The starting design is a 63-residue minibinder against leucine-responsive regulatory protein from Pseudomonadota. Its third strand pairs with a target strand, while its helix lies against a target helix. None of these binders has been made or tested; structures and binding effects alike are predictions.

Target: MPIDVPKLDAVDKKLLLALQKDARATMGELAELVSLSPSPCWRRVKQLEESGLIEGYNACLSRQKLGYGVTGFVQLQMDNHTPQASDSFERAVVALSQVLSCHNLSGRYDYLLEVVGVDLESFAEFVRTRIRALPGVREISTSFSLKEVKRSVALPIG

Starting binder: GKTLKIILQGEKIRLEARDPEGRILQSVHLLASWKLSSILSIIRQLIEEYEVSEVVVEVRPAQ

Folding the sequences together gives this model.
Amino acid sequence: MPIDVPKLDAVDKKLLLALQKDARATMGELAELVSLSPSPCWRRVKQLEESGLIEGYNACLSRQKLGYGVTGFVQLQMDNHTPQASDSFERAVVALSQVLSCHNLSGRYDYLLEVVGVDLESFAEFVRTRIRALPGVREISTSFSLKEVKRSVALPIG
Amino acid sequence: GKTLKIILQGEKIRLEARDPEGRILQSVHLLASWKLSSILSIIRQLIEEYEVSEVVVEVRPAQ
């Protein structure tokens, strides 16, 4: 069930749902959806943007059509967990464009990375030359995505 | 020296590069149904990267 979002009214929720489905929706289309004229509808969307609830708009691209034939999930265990060591690692990993996400974890591994590559061989080369070279990495565990069963950036809104 | 452990379990292949104390330095989880040349390439890369001196194959029952 979606989490109840305080201080959002029904208009805000409809706008957010619509924009998550189609960010190219025109102001006219959005205004019609929420039964407002375009000016007040525009103001509502701007308020959602200015408040930071809408963090931005991005195109979703096909990994396959761009030649990214593999996606891997790389888990890392670190040598030490001091703030200095963590900061050094995190700065370095942010610079790697093939790393799509990096999460600090509460489990057996310290970080989970989602990584894209052209094929298995080049992926392994990237892990060897770039991931292993990240400061403080002790153990690397790589699992490959066999099938992307679901991909969604849409958050549930109650 | 360092060891590469190849664990075969049903359709799964797990590669583990281990230090002389037996700690895992890197593990890679693959499927046996994938192209053999790709699997061998990854094995070769691990052997070269860690200067592996011994390869051990372990077969485990499925599940």
């Amino acid at each position: 069930m979606p989490i109840d979002v305080p201080k959002l009214d029904a208009v805000d929720k409809k706008l957010l749902l619509a924009l998550q489905k189609d960010a190219r929706a025109t102001m006219g289309e959005l205004a019609e959806l929420v039964s407002l004229s375009p000016s007040p509808c525009w103001r509502r969307v701007k308020q959602l943007e200015e408040s930071g609830l809408i963090e931005g708009y991005n195109a979703c691209l096909s990994r396959q059509k761009l030649g990214y034939g593999v996606t891997g999930f790389v888990q890392l265990q670190m040598d030490n967990h001091t703030p200095q060591a963590s900061d050094s690692f995190e700065r370095a990993v942010v610079a790697l464009s093939q790393v799509l996400s990096c999460h600090n974890l509460s489990g057996r591994y310290d970080y989970l990375l989602e990584v894209v590559g052209v094929d298995l061989e080049s992926f392994a080369e990237f892990v060897r030359t770039r991931i292993r070279a990240l400061p403080g990495v002790r153990e690397i565990s790589t699992s490959f995505s066999l099938k992307e069963v679901k991909r969604s950036v849409a958050l549930p809104i109650g | 020296g360092k060891t590469l452990k190849i664990i075969l379990q049903g359709e799964k292949i797990r590669l583990e590069a281990r230090d002389p104390e037996g700690r895992i330095l890197q593990s890679v989880h693959l499927l046996a149904s994938w192209k053999l040349s790709s699997i061998l390439s990854i094995i070769r890369q691990l052997i070269e990267e860690y200067e592996v001196s011994e390869v051990v194959v372990e077969v485990r029952p499925a599940q």

Binder L25, S27 and H29 form backbone hydrogen bonds with target I140 and T142. Binder L30, L31 and W34 cover a hydrophobic patch made of target L120, F144 and L146. Along the binder helix, S38, S41 and Q45 meet target E121, and E49 lies against target R128 and R132. All residues numbered above 100 belong to the target.

Problem: What does W34D, in a binder loop, do?

Solution: It is predicted to diminish binding greatly. Tryptophan covers target L120, F144 and L146, whereas the aspartate variant cannot be placed reliably. A short, charged side chain probably suits this oily patch poorly.

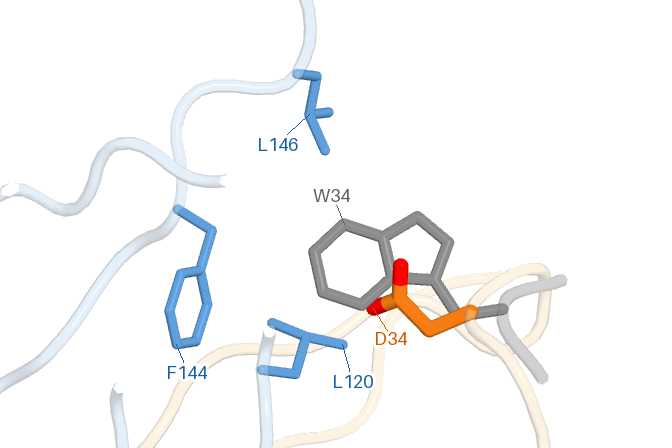
W34D beside target L120, F144 and L146, with the old side chain gray, the new one orange and target residues blue. Throughout, dashed lines are the polar contacts of just the one model drawn; the discussion ignores those that don't recur across predictions.

Problem: How does L31A, on the pairing strand, fare?

Solution: Predicted binding is about the same. Alanine gives up most of leucine's contact with target L146, which suggests that a large side chain is dispensable here.

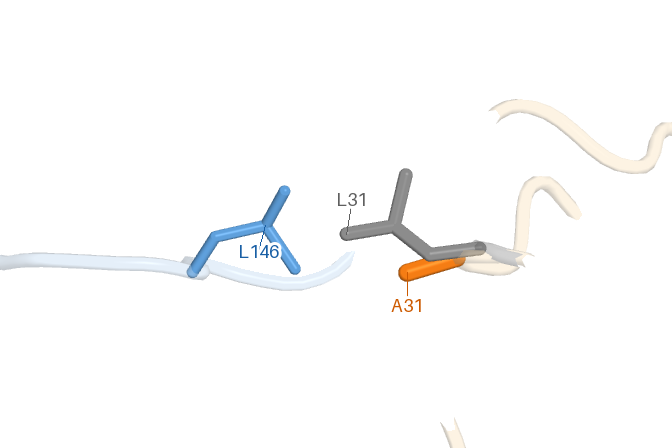
L31A beside target L146.

Problem: What follows from the strand mutations L30Y and L31F together?

Solution: The pair is predicted to destabilize the complex. The leucines rest on target F144 and L146, but the variant has no dependable modelled arrangement. The rings may crowd the patch, though neither can be blamed individually.

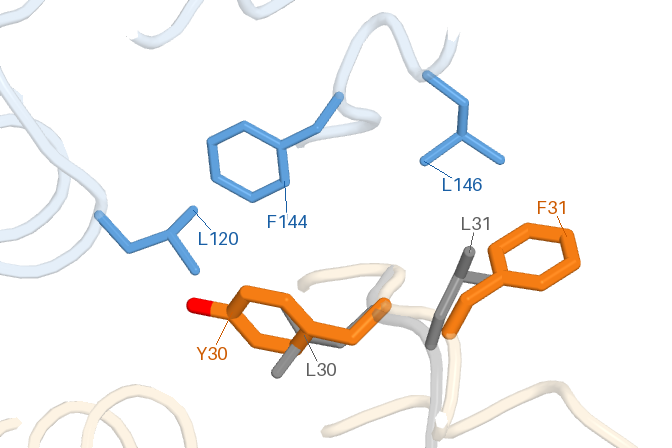
L30Y and L31F with target L120, F144 and L146.

Problem: What is the effect of S41A in the helix?

Solution: The modelled interaction holds roughly steady. Alanine sits against target E121 as serine does, so the hydroxyl appears unnecessary.

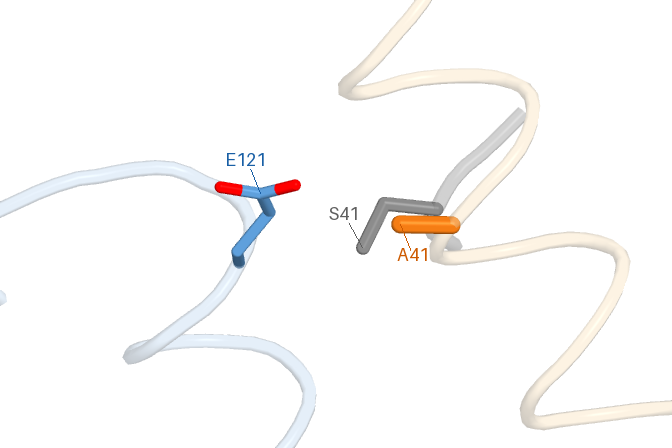
S41A beside target E121.

Problem: How does the strand mutation Q26S compare?

Solution: The variant is about as likely to bind, by the model. Serine scarcely reaches target I140, where glutamine rests. Binder V28 gains contact with target T142, while binder S38 loses its packing against L120.

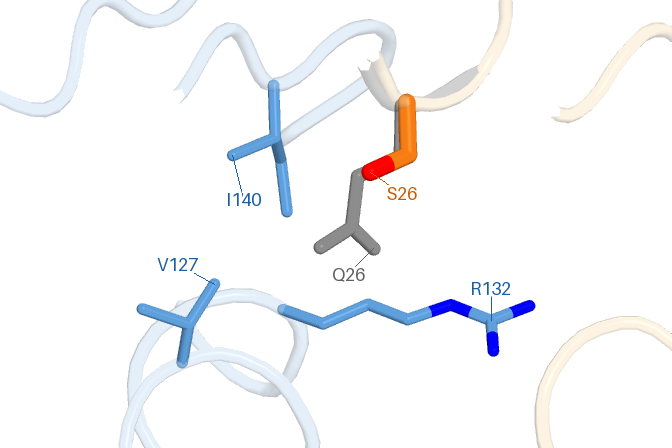
Q26S with target V127, R132 and I140.

Problem: What happens with L25K, one position earlier?

Solution: Expected binding hardly changes. Lysine keeps the backbone pairing with target I140 and adds a hydrogen bond to the backbone of R138, while binder S41 and Q45 each lose a contact. The starting design remains the running best.

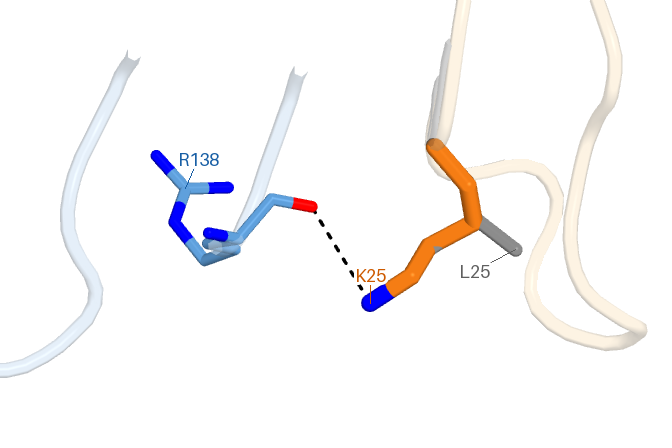
L25K beside target R138.

Problem: What does W34F do in the loop?

Solution: It is predicted to boost binding, and this variant becomes the running best. Phenylalanine covers target L120, F144 and L146 just as tryptophan does, and binder E49 gains a salt bridge to R128. The smaller, wholly nonpolar ring may fit the patch better.

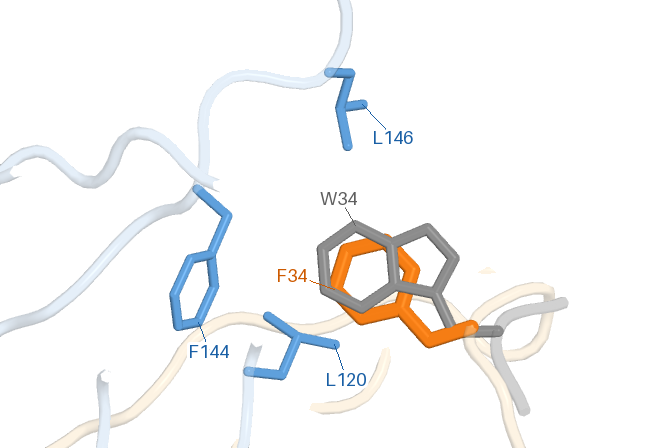
W34F with target L120, F144 and L146.

Problem: With F34 in place, how do the strand mutations Q26D and L31V fare?

Solution: The modelled interaction gets stronger, and both are carried forward. Valine keeps the contact with target L146, while aspartate only grazes I140 and R128. Binder I42 and Q45 gain packing against A124 and E125, respectively. A negative charge near R128 may help, as may valine's preference for strands, but their contributions cannot be separated.

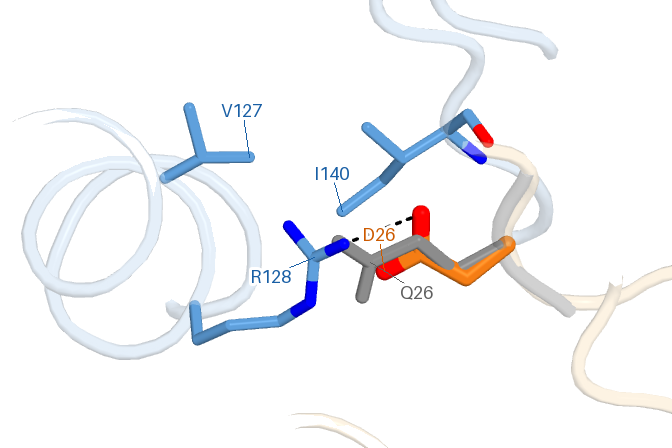
Q26D with target V127, R128 and I140.

Problem: What comes of L25E on the strand?

Solution: Predicted stability is essentially unchanged, and the backbone pairing with target I140 persists. Since leucine, lysine and glutamate all serve, this position seems to work through its main chain.

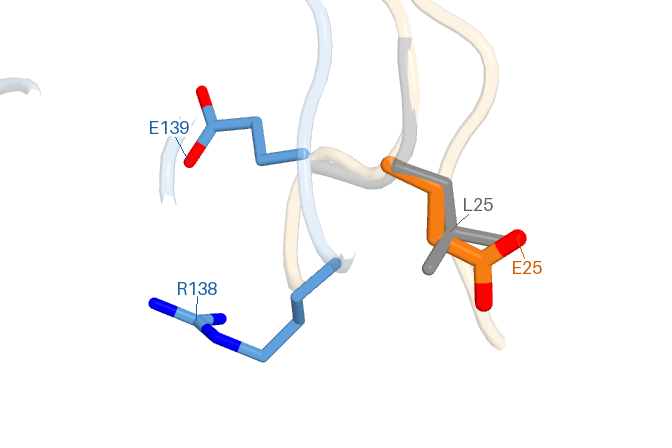
L25E with target R138 and E139.

Problem: How does S27L in the strand combine with I42M in the helix?

Solution: The variant is expected to be a weaker binder. Leucine keeps the backbone pairing but replaces serine's hydrogen bond to target S141 with packing. Methionine reaches beyond A124 to L120 and F144, and binder Q45 stops packing against E125. The lost hydrogen bond or crowding could be responsible; neither mutation is tried alone.

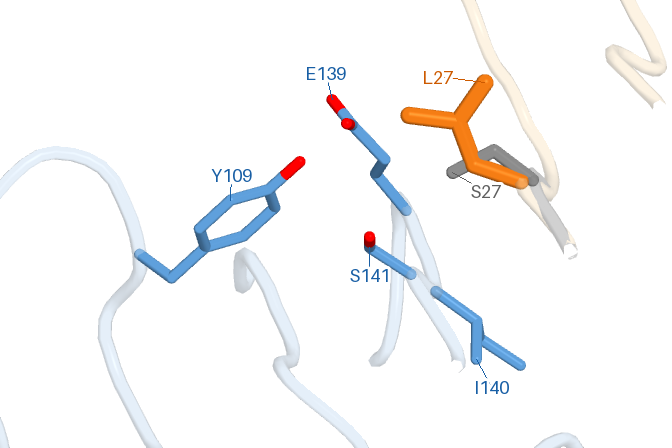
S27L with target Y109, E139, I140 and S141.

Problem: What do V28I in the strand and E49D in the helix do?

Solution: They leave predicted binding about level. Like valine, isoleucine only brushes target T142 and F144. The shorter acid loses R132 but forms a salt bridge with R128, apparently an even trade.

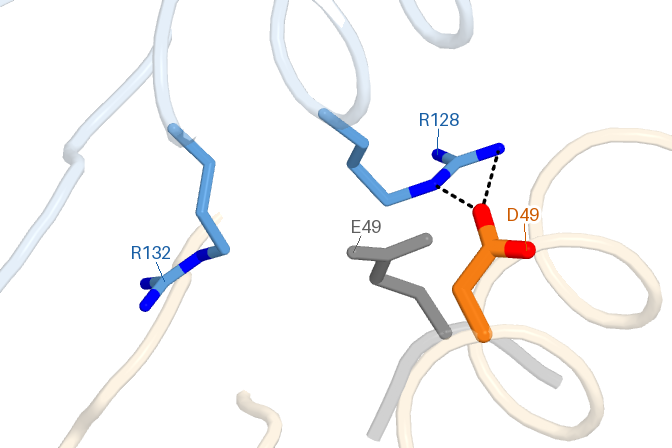
E49D with target R128 and R132.

Problem: What happens when E49K reverses the charge at that helix position?

Solution: The modelled interaction stays much the same. The salt bridge to target R132 goes, but lysine lies against both arginines and hydrogen-bonds to the backbone of R128. Binder L25 and Y50 gain hydrogen bonds to R132, which may compensate.

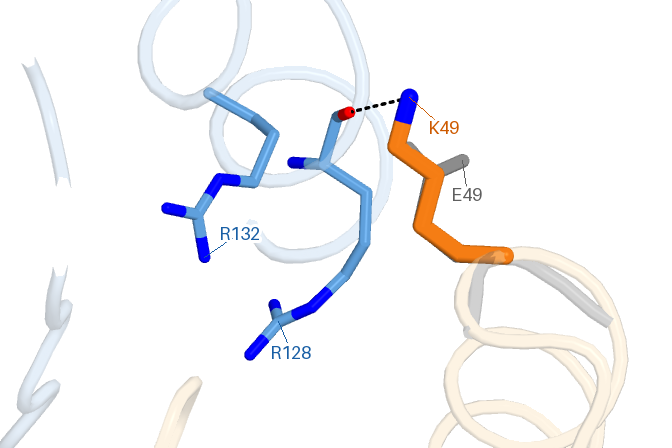
E49K with target R128 and R132.

Problem: How does F34W in the loop fare alongside E49D?

Solution: This variant is less likely to bind, by the model. Tryptophan covers the same patch and aspartate forms salt bridges with both target arginines, but binder Q45 loses its hydrogen bonds to the backbone of E121 and E125. Tryptophan is the likelier cause, since the opposite mutation helps on its own.

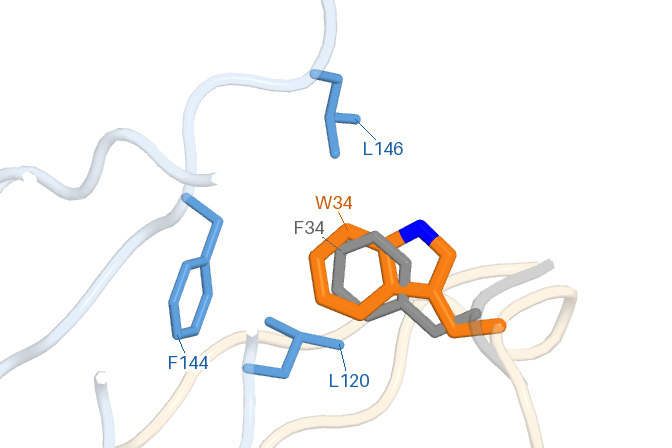
F34W with target L120, F144 and L146.

Problem: What is the effect of D26M on the strand?

Solution: It is predicted to diminish binding. Methionine lies against target V127, R128 and I140, touching more than aspartate does, while binder Q45 loses its packing against E125. Next to an arginine, a small acid may be worth more than added hydrophobic contact.

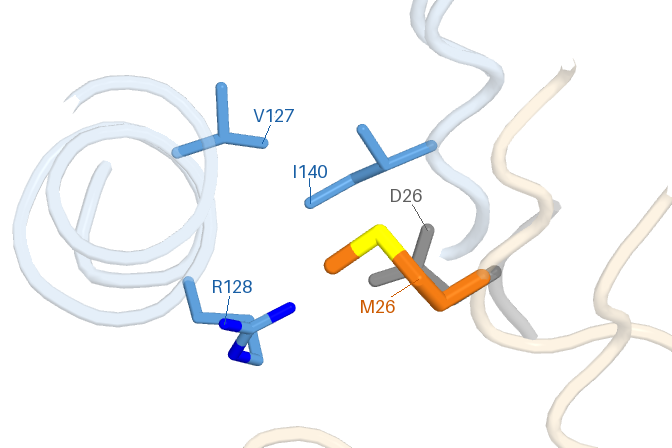
D26M with target V127, R128 and I140.

Problem: What does V52A, in a loop beyond the helix, do?

Solution: Expected binding is little altered. Neither side chain makes lasting contact with the target. Binder E49 loses its salt bridge to R132, again suggesting that this pairing is dispensable.

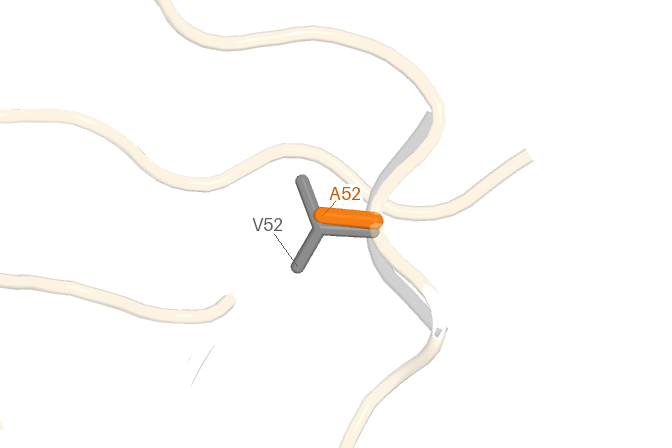
V52A, with no target residue near enough to draw.

Problem: How does E49F in the helix compare?

Solution: It is predicted to stabilize the complex and joins the running best. Phenylalanine gives up the salt bridge but still lies against target R128 and R132, and binder L25 and Y50 gain hydrogen bonds to R132. Those bonds also appear with lysine, without a predicted gain, so the ring itself probably matters, perhaps through cation–π attraction to the arginines.

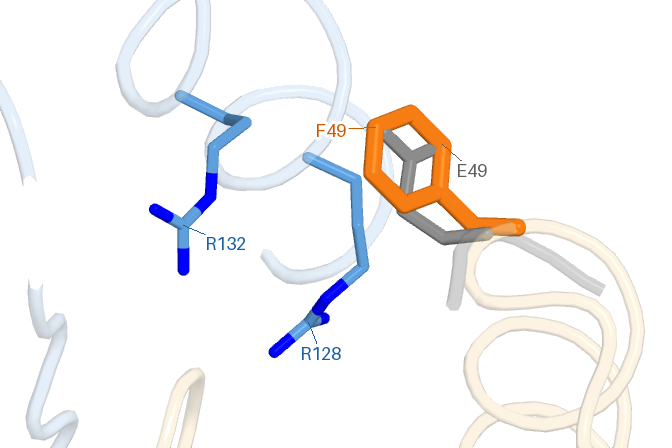
E49F with target R128 and R132.

The overall best design carries Q26D, L31V, W34F and E49F, and is expected to be a much stronger binder than the start. Its interface is modelled with confidence and includes a salt bridge from binder D26 to target R128.

Final binder: GKTLKIILQGEKIRLEARDPEGRILDSVHLVASFKLSSILSIIRQLIEFYEVSEVVVEVRPAQ

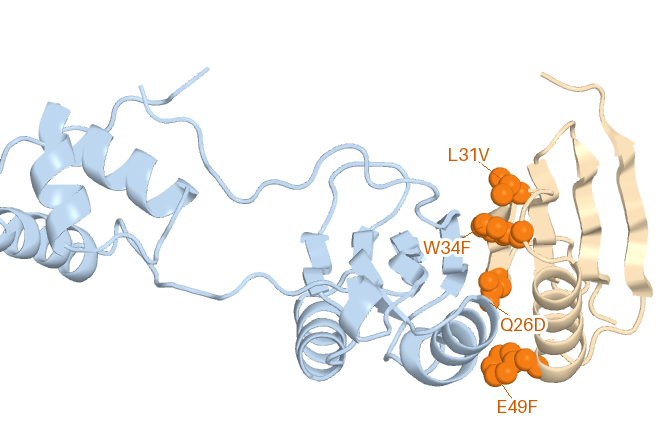
The whole final complex, with the target pale blue, the binder pale orange and side chains that differ from the start as orange spheres.

The predictions favor a binder that pairs its backbone with target I140 and T142 through positions 25, 27 and 29, and places an aromatic ring on each of two target surfaces. Phenylalanine at 34 suits the patch of L120, F144 and L146, and phenylalanine at 49 suits R128 and R132 better than the charged residues tried. Aspartate at 26 and valine at 31 are favored as a pair, while positions 25, 41 and 52 tolerate the substitutions tried.

Above all, the predictions argue against aspartate at 34. They also disfavor methionine at 26 and the bulkier pairs Y30 with F31 and L27 with M42, so a side chain that touches more of this target is not necessarily a better choice.